# Edits to a minibinder for an iron-sulfur cluster assembly accessory protein

The target is a bacterial iron-sulfur cluster assembly accessory protein.

Target sequence: MINITDRAIEEFKRILAENNKEGSGIRIFFAGSSCCGGSYRLGIVEEGETEDKVIEKDGLKIFIDPSLYEDLSEATIDYDEGFFIETK

Starting binder sequence: SKKVMKELRRDIKKIFRKYERRIEKVIDEDPEDKEEVERLLDKMERELEKTFRKYFRENPEDNERIKALYEKIMYEYQHLVLKVQARLN

Modelled complex:
Amino acid sequence: MINITDRAIEEFKRILAENNKEGSGIRIFFAGSSCCGGSYRLGIVEEGETEDKVIEKDGLKIFIDPSLYEDLSEATIDYDEGFFIETK
Amino acid sequence: SKKVMKELRRDIKKIFRKYERRIEKVIDEDPEDKEEVERLLDKMERELEKTFRKYFRENPEDNERIKALYEKIMYEYQHLVLKVQARLN
């Protein structure tokens, strides 16, 4: 199961609350190629896509592109001067 | 080298300042114009990628440092993307 740190949860919620978007969630998807490796992306969504895997932690909904779910099953989403996803 | 990394950080800071200003202006004028904001974010990402690709190619001695900075900058870019998306209607 994907892990989401308290720091990441708090920063996601802070961004949403400051903009009156408490009902929204965060979607994880994969986009583009990059110069130096693969790139997971984060986006604010009001609702997930059909077939998204949904996880809720501390009142925050996280939607995961189903194609990524197995790859992210042991990953950690964290925040330290920016959001990042660490995979095993 | 220290000089290469200083120049790279300077170039990256200029890109962030340029696009943050342009995005802020669009949101101030029309917070429902999601397409223009997303276009600017895409352009910003491409400019960041192009800059890192140039430095990576031209400075093979610094590739690990450039890759490490790239990861940090892309984390900051993702944070900006979320903050910007949250401000749109």

All structures and binding changes here are computed predictions, not laboratory measurements.

1. The first mutant is L82E+L88S. In the starting binder, L82 on helix 3 rests against target F12, L42, G43 and F83, while L88, in the tail, makes a backbone hydrogen bond to target K21. Predicted affinity falls, and the starting design remains the incumbent. The mutant cannot be placed reliably on the target. Burying a carboxylate among nonpolar groups is the likely cost, although the two edits are not separated.

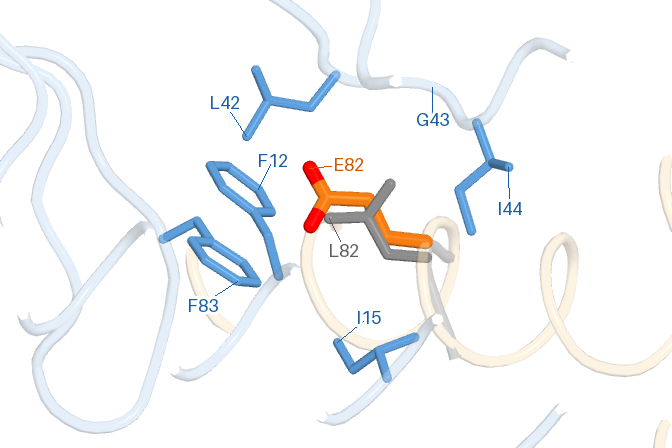
L82E, laid onto the earlier pose near target F12, L42 and F83, with the old side chain gray, the new one orange and target residues blue. In every panel, a dashed line is a polar contact in that particular model; a bond that most other predictions lack is treated as absent in the text.

2. R53L replaces an arginine on binder helix 2 that only grazes target C35. This is probably a neutral change, and it is not kept. The leucine settles against C35, while binder E49 trades contact with target S34 for a hydrogen bond to S33. The contacts along this target loop seem to rearrange without net benefit.

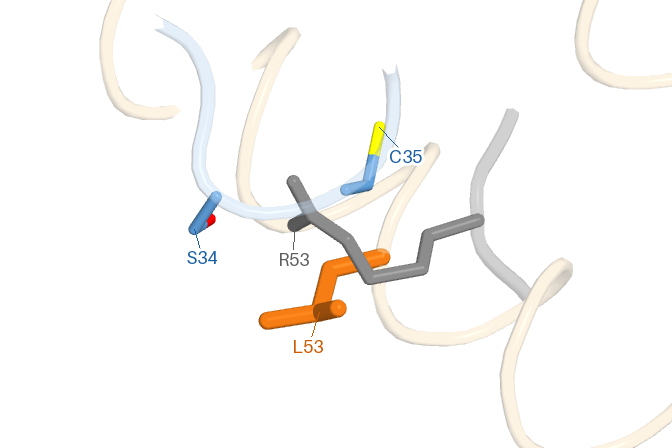
R53L beside target S34 and C35.

3. L82A trims the binder leucine that meets target F12, L42, G43 and F83 to a methyl group. Modelled binding worsens, and the incumbent stands. No dependable bound structure emerges. Alanine brings no charge, so the likely fault is that it is too small to fill this hydrophobic pocket.

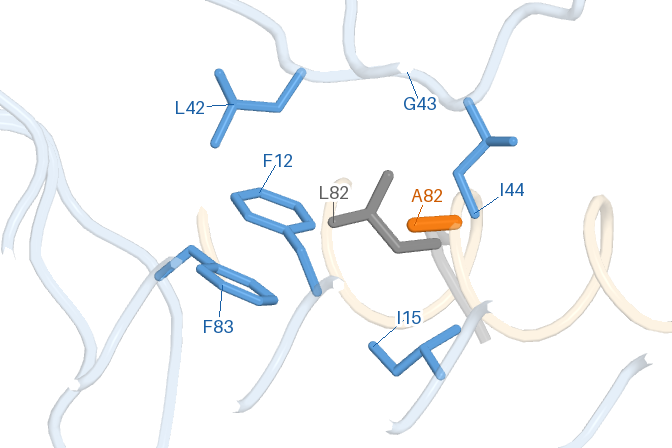
L82A with target F12, I15, L42, I44 and F83.

4. Q78V alters a helix 3 glutamine that lies against target R41 and hydrogen-bonds to the backbone of target Y40 and L42. The prediction is essentially no change in binding, and the edit is set aside. Valine gives up both hydrogen bonds but packs against R41 and L42. Compact nonpolar contact apparently makes up for the polar contacts lost at this strand.

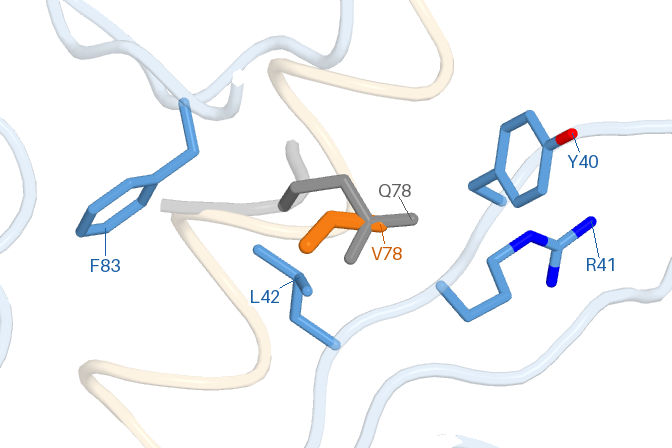
Q78V with target Y40, R41, L42 and F83.

5. Y75R replaces a helix 3 tyrosine that lies across target G82, F83 and F84. The computed effect on binding is strongly favorable, and this mutant becomes the incumbent. Arginine retains all three contacts, and its backbone now hydrogen-bonds to that of F83. Binder F56 also reaches target C35, and binder Q78 meets target L42. A long, flexible side chain may let the helix sit better against the strand, and a positive charge plausibly suits the neighborhood of target D80 and E81.

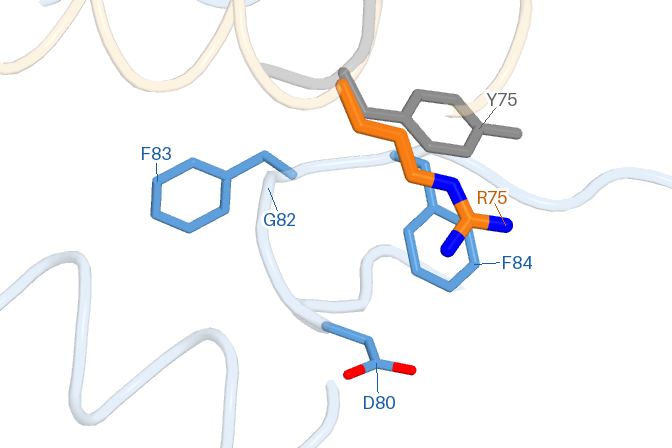
Y75R with target D80, G82, F83 and F84.

6. Q78F puts an aromatic ring where the incumbent's glutamine contacts target L42 and hydrogen-bonds to its backbone. The mutant is predicted to bind far less tightly and is dropped. Phenylalanine packs only against target R41, and binder R75 loses its backbone bond to target F83. Since valine was tolerated without hydrogen bonds, bulk is the likelier problem: the ring may disturb the seating of helix 3.

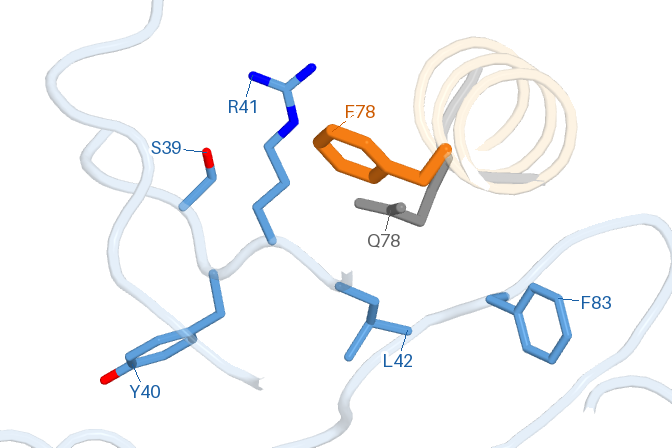
Q78F with target S39, Y40, R41, L42 and F83.

7. A86W+R87K changes the end of binder helix 3. A86 sits against target N19 and makes a backbone hydrogen bond to target K21, while R87 merely brushes N19. Predicted affinity drops sharply, so the incumbent is unchanged. The binding arrangement becomes uncertain. Forcing tryptophan into an alanine's space seems more disruptive than exchanging two positive residues, but neither edit is tested alone.

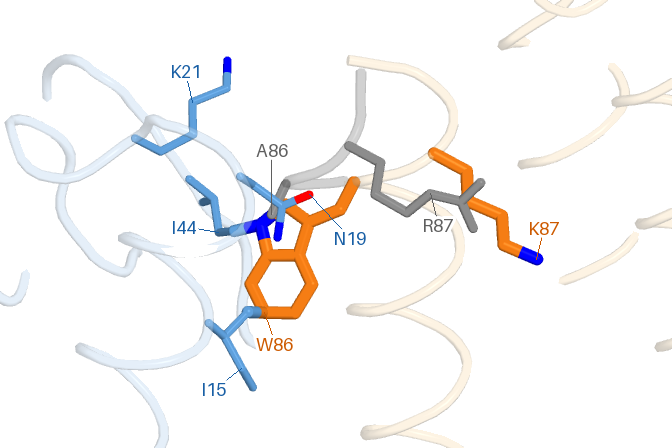
A86W+R87K near target I15, N19, K21 and I44.

8. L82K replaces the binder leucine, which in this incumbent touches target F12, L42, G43, I44 and F83. The mutant is probably a much worse binder and is discarded. No credible pose is found for it. Lysine has a hydrocarbon stem, but its charged tip would have to shed water in a nonpolar pocket. Together with the glutamate mutant, this suggests that neither charge suits the site.

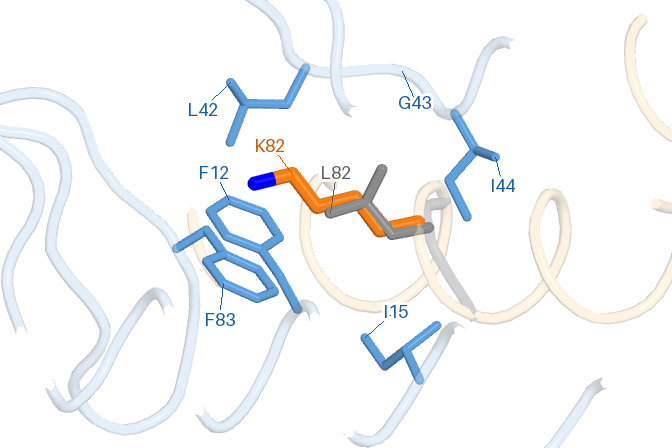
L82K, laid onto the earlier pose among target F12, L42, I44 and F83.

9. E71H+L82V pairs two edits on binder helix 3. E71 has no lasting target contact, and L82 occupies the pocket formed by target F12, L42, G43, I44 and F83. Modelled binding improves, and both edits pass into the new incumbent. Valine keeps F12, I44 and F83, leaves L42 and G43, and picks up target I15; H71 makes no consistent contact. Binder E49 gains a salt bridge to target R41, binder Q78 packs against that same arginine, and binder H79 reaches target G82. A smaller branched hydrophobe may fill the pocket while letting its neighbors settle, though the credit cannot be divided between the edits.

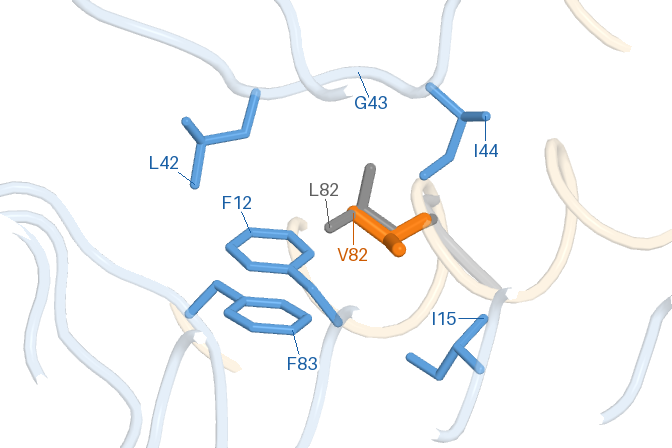
L82V with target F12, I15, L42, I44 and F83.

10. E45S+H79M alters both contacting helices of the binder. E45 forms a salt bridge with target R41, and H79 hydrogen-bonds to target E11 while lying against target E11, Y79, G82 and F83. The prediction is a large loss of binding, and neither edit is retained. Serine hardly reaches R41. Methionine keeps most of the packing and adds target I15, but loses the hydrogen bond, and binder R75 lets go of target F83. New contacts with the target's S33–C36 loop evidently do not compensate. Either lost polar pairing could matter, as could the shift at R75.

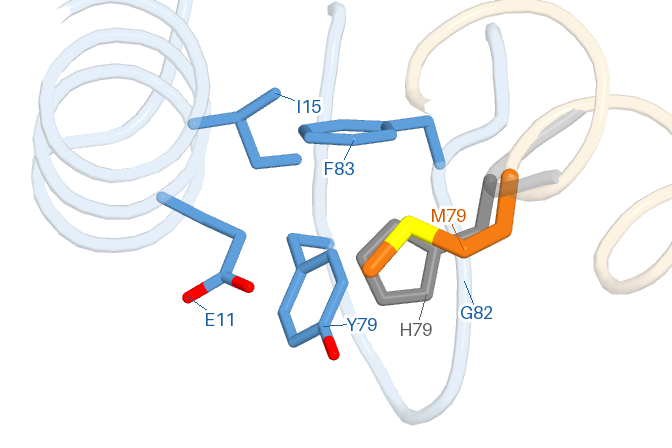
H79M with target E11, I15, Y79, G82 and F83.

11. E76K reverses the charge of a binder residue that only skims target E81 and G82. The computed effect on binding is about nil, and the incumbent stays. Lysine is just as peripheral, and the salt bridge from binder E49 to target R41 lapses. Removing a like charge near E81 looks attractive, but the side chains are probably too exposed and loosely associated for it to count.

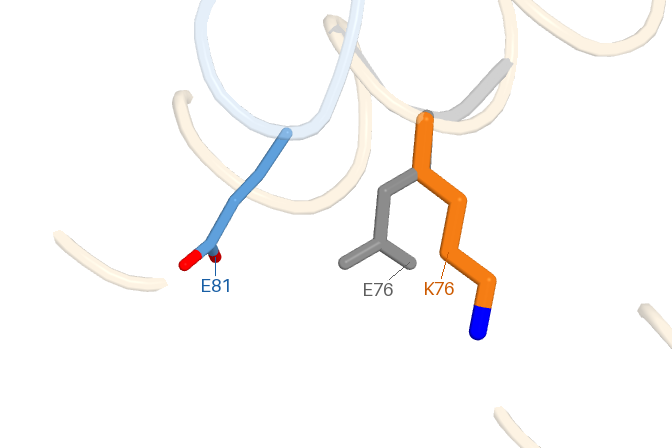
E76K beside target E81.

12. A86T+R87T acts on binder A86, which contacts target N19 and the nearby K21, and on binder R87, which lightly touches both. The mutant is expected to bind much less tightly and is not carried forward. T86 meets target I15, L16, N19 and K21, but its backbone bond to K21 is gone, as is that of binder L88. Binder N89 instead engages target K21, I44 and E46. Threonine's branching near the backbone is unfavorable in helices, so two in succession may distort the helix end despite the added contacts.

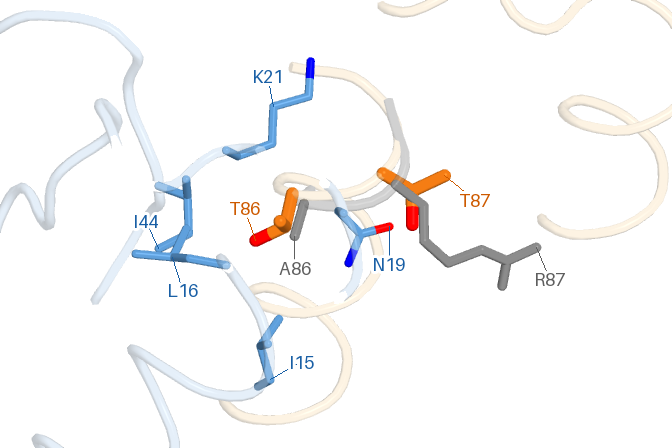
A86T+R87T near target I15, L16, N19, K21 and I44.

13. L41I+F56M makes two edits on binder helix 2. L41 has no persistent target contact, whereas F56 lies against target C35 and C36. Predicted affinity rises, and this mutant takes over as the incumbent. I41 remains out of contact, and M56 only brushes C36. However, binder K67 now packs against C36, and binder H71, introduced earlier, hydrogen-bonds to the C36 backbone and meets target G37. Removing the rigid ring may let the target's cysteine loop approach helix 3, although a contribution from I41 cannot be excluded.

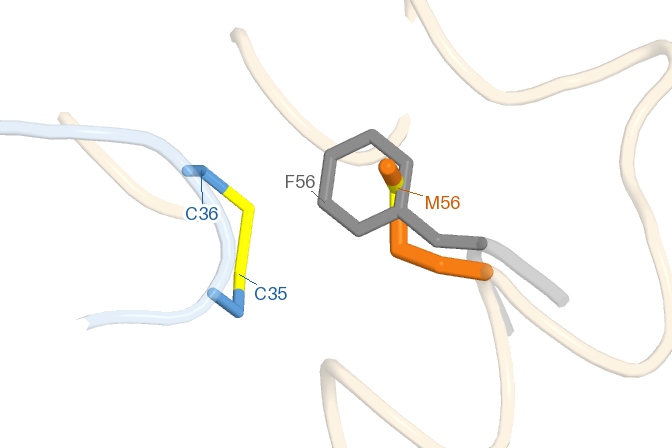
F56M beside target C35 and C36.

14. R75Y restores the binder's original tyrosine. In this incumbent, R75 forms a salt bridge with target D80, hydrogen-bonds to the backbones of D80 and F83, and packs against target G82, F83 and F84. The mutant is probably a worse binder, so arginine is kept. Tyrosine preserves the backbone bond to F83 but loses its packing there and both links to D80. Binder H71 also loses its bond to target C36 and its contact with G37. The backbone bond alone therefore seems not to explain arginine's advantage, which probably owes something to its charge and reach.

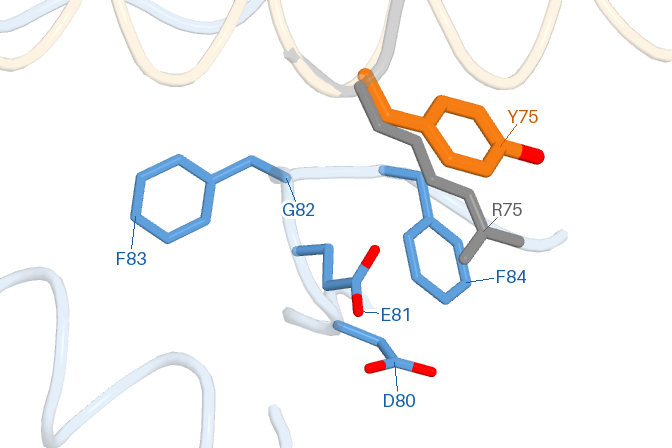
R75Y with target D80, E81, G82, F83 and F84.

15. Q85F replaces a binder glutamine that rests on target I44 and hydrogen-bonds to its backbone. Modelled binding weakens, and the incumbent holds. The ring covers target G43 and I44 but cannot supply the hydrogen bond. Binder D42 takes up a salt bridge to target R41 as binder E49 loses one, and binder H71 loses its links to target C36 and G37. This stretch of target backbone seems better served by a polar partner than by extra hydrophobic surface.

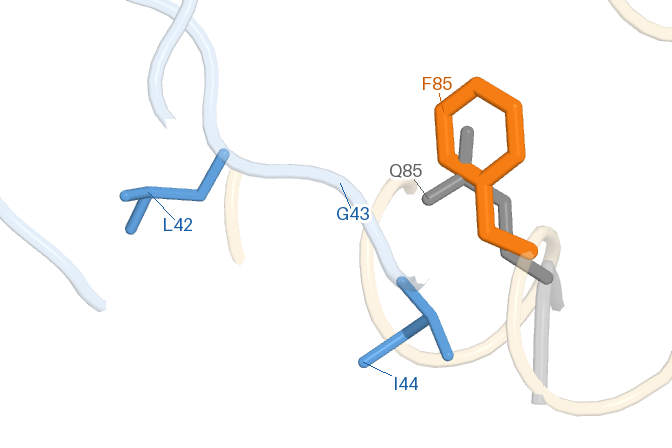
Q85F with target L42, G43 and I44.

16. Q78E+N89V changes binder Q78, which contacts target R41, L42 and F83 and hydrogen-bonds to the L42 backbone, and the terminal N89, which grazes target K21. The prediction is a loss of binding, and both edits are dropped. Glutamate gains a salt bridge to R41 and keeps the hydrogen bond, but no longer packs against L42. V89 makes no regular contact, and binder H71 again loses its links to C36 and G37. Since binder E45 and E49 already pair with R41 in the incumbent, a third carboxylate may not repay its partial burial, though the edits are not separated.

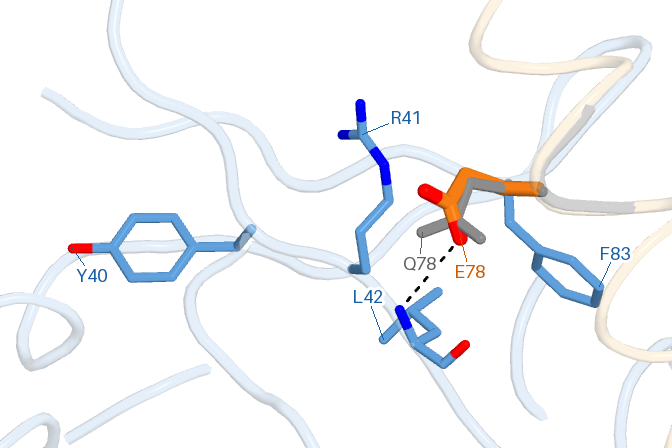
Q78E with target Y40, R41, L42 and F83.

17. Q78F is now tried on the current incumbent, whose glutamine touches target R41, L42 and F83 and bonds to the L42 backbone. The computed effect is unfavorable, though less severe than before, and the glutamine stays. Phenylalanine keeps all three packing contacts but lacks the hydrogen bond, and binder H71 loses contact with target G37. The ring appears better accommodated in this background, yet probably still fits less well than a smaller side chain.

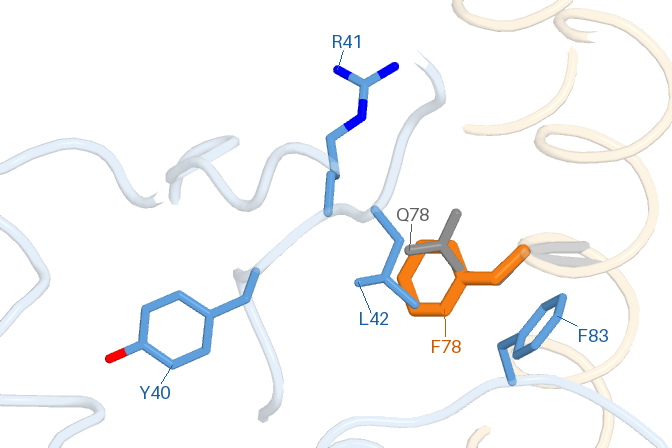
Q78F with target Y40, R41, L42 and F83.

The best design is mutant 13, which carries L41I+F56M+E71H+Y75R+L82V. It is predicted to bind far better than the starting design, with a confidently modelled interface.

Final binder sequence: SKKVMKELRRDIKKIFRKYERRIEKVIDEDPEDKEEVERLIDKMERELEKTFRKYMRENPEDNERIKALYHKIMREYQHLVVKVQARLN

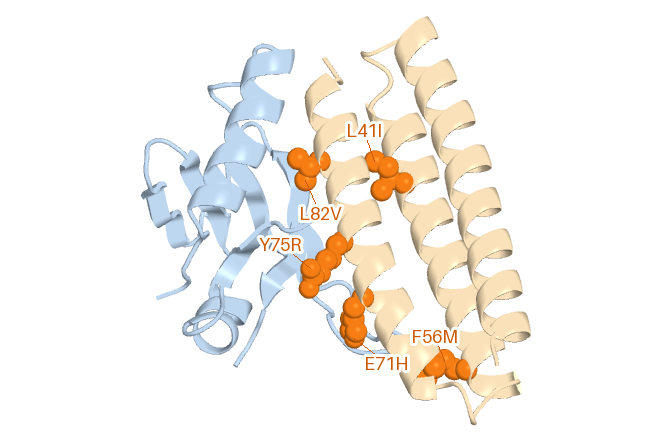
The whole final complex, with the target pale blue, the binder pale orange and side chains that differ from the start as orange spheres.

The predictions favor a binder that holds this target mainly through helix 3, combining a hydrophobic anchor with well-placed polar groups. Binder position 82 needs a medium-sized nonpolar side chain, valine or leucine, for the pocket around target F12, I44 and F83. Position 75 favors arginine, which packs along target G82 to F84 and can pair with target D80; it is the only single edit with a large predicted gain. Glutamines at binder 78 and 85 satisfy the backbone of target L42 and I44, although valine at 78 is tolerated in the starting design.

Evidence from paired edits is less certain. It favors keeping binder H79 against target E11, binder E45 against target R41, and a small alanine at binder 86 beside target N19 and K21. It also favors methionine at binder 56 with histidine at 71, an arrangement in which helix 3 engages target C36 and G37.

The predictions disfavor charge or alanine at binder 82, phenylalanine at 78 or 85, and the bulkier or branched pairs tried at 86 and 87. The edits at binder 53 and 76 make little difference. An added contact or salt bridge is no assurance of better predicted binding, particularly when existing contacts elsewhere are lost with it.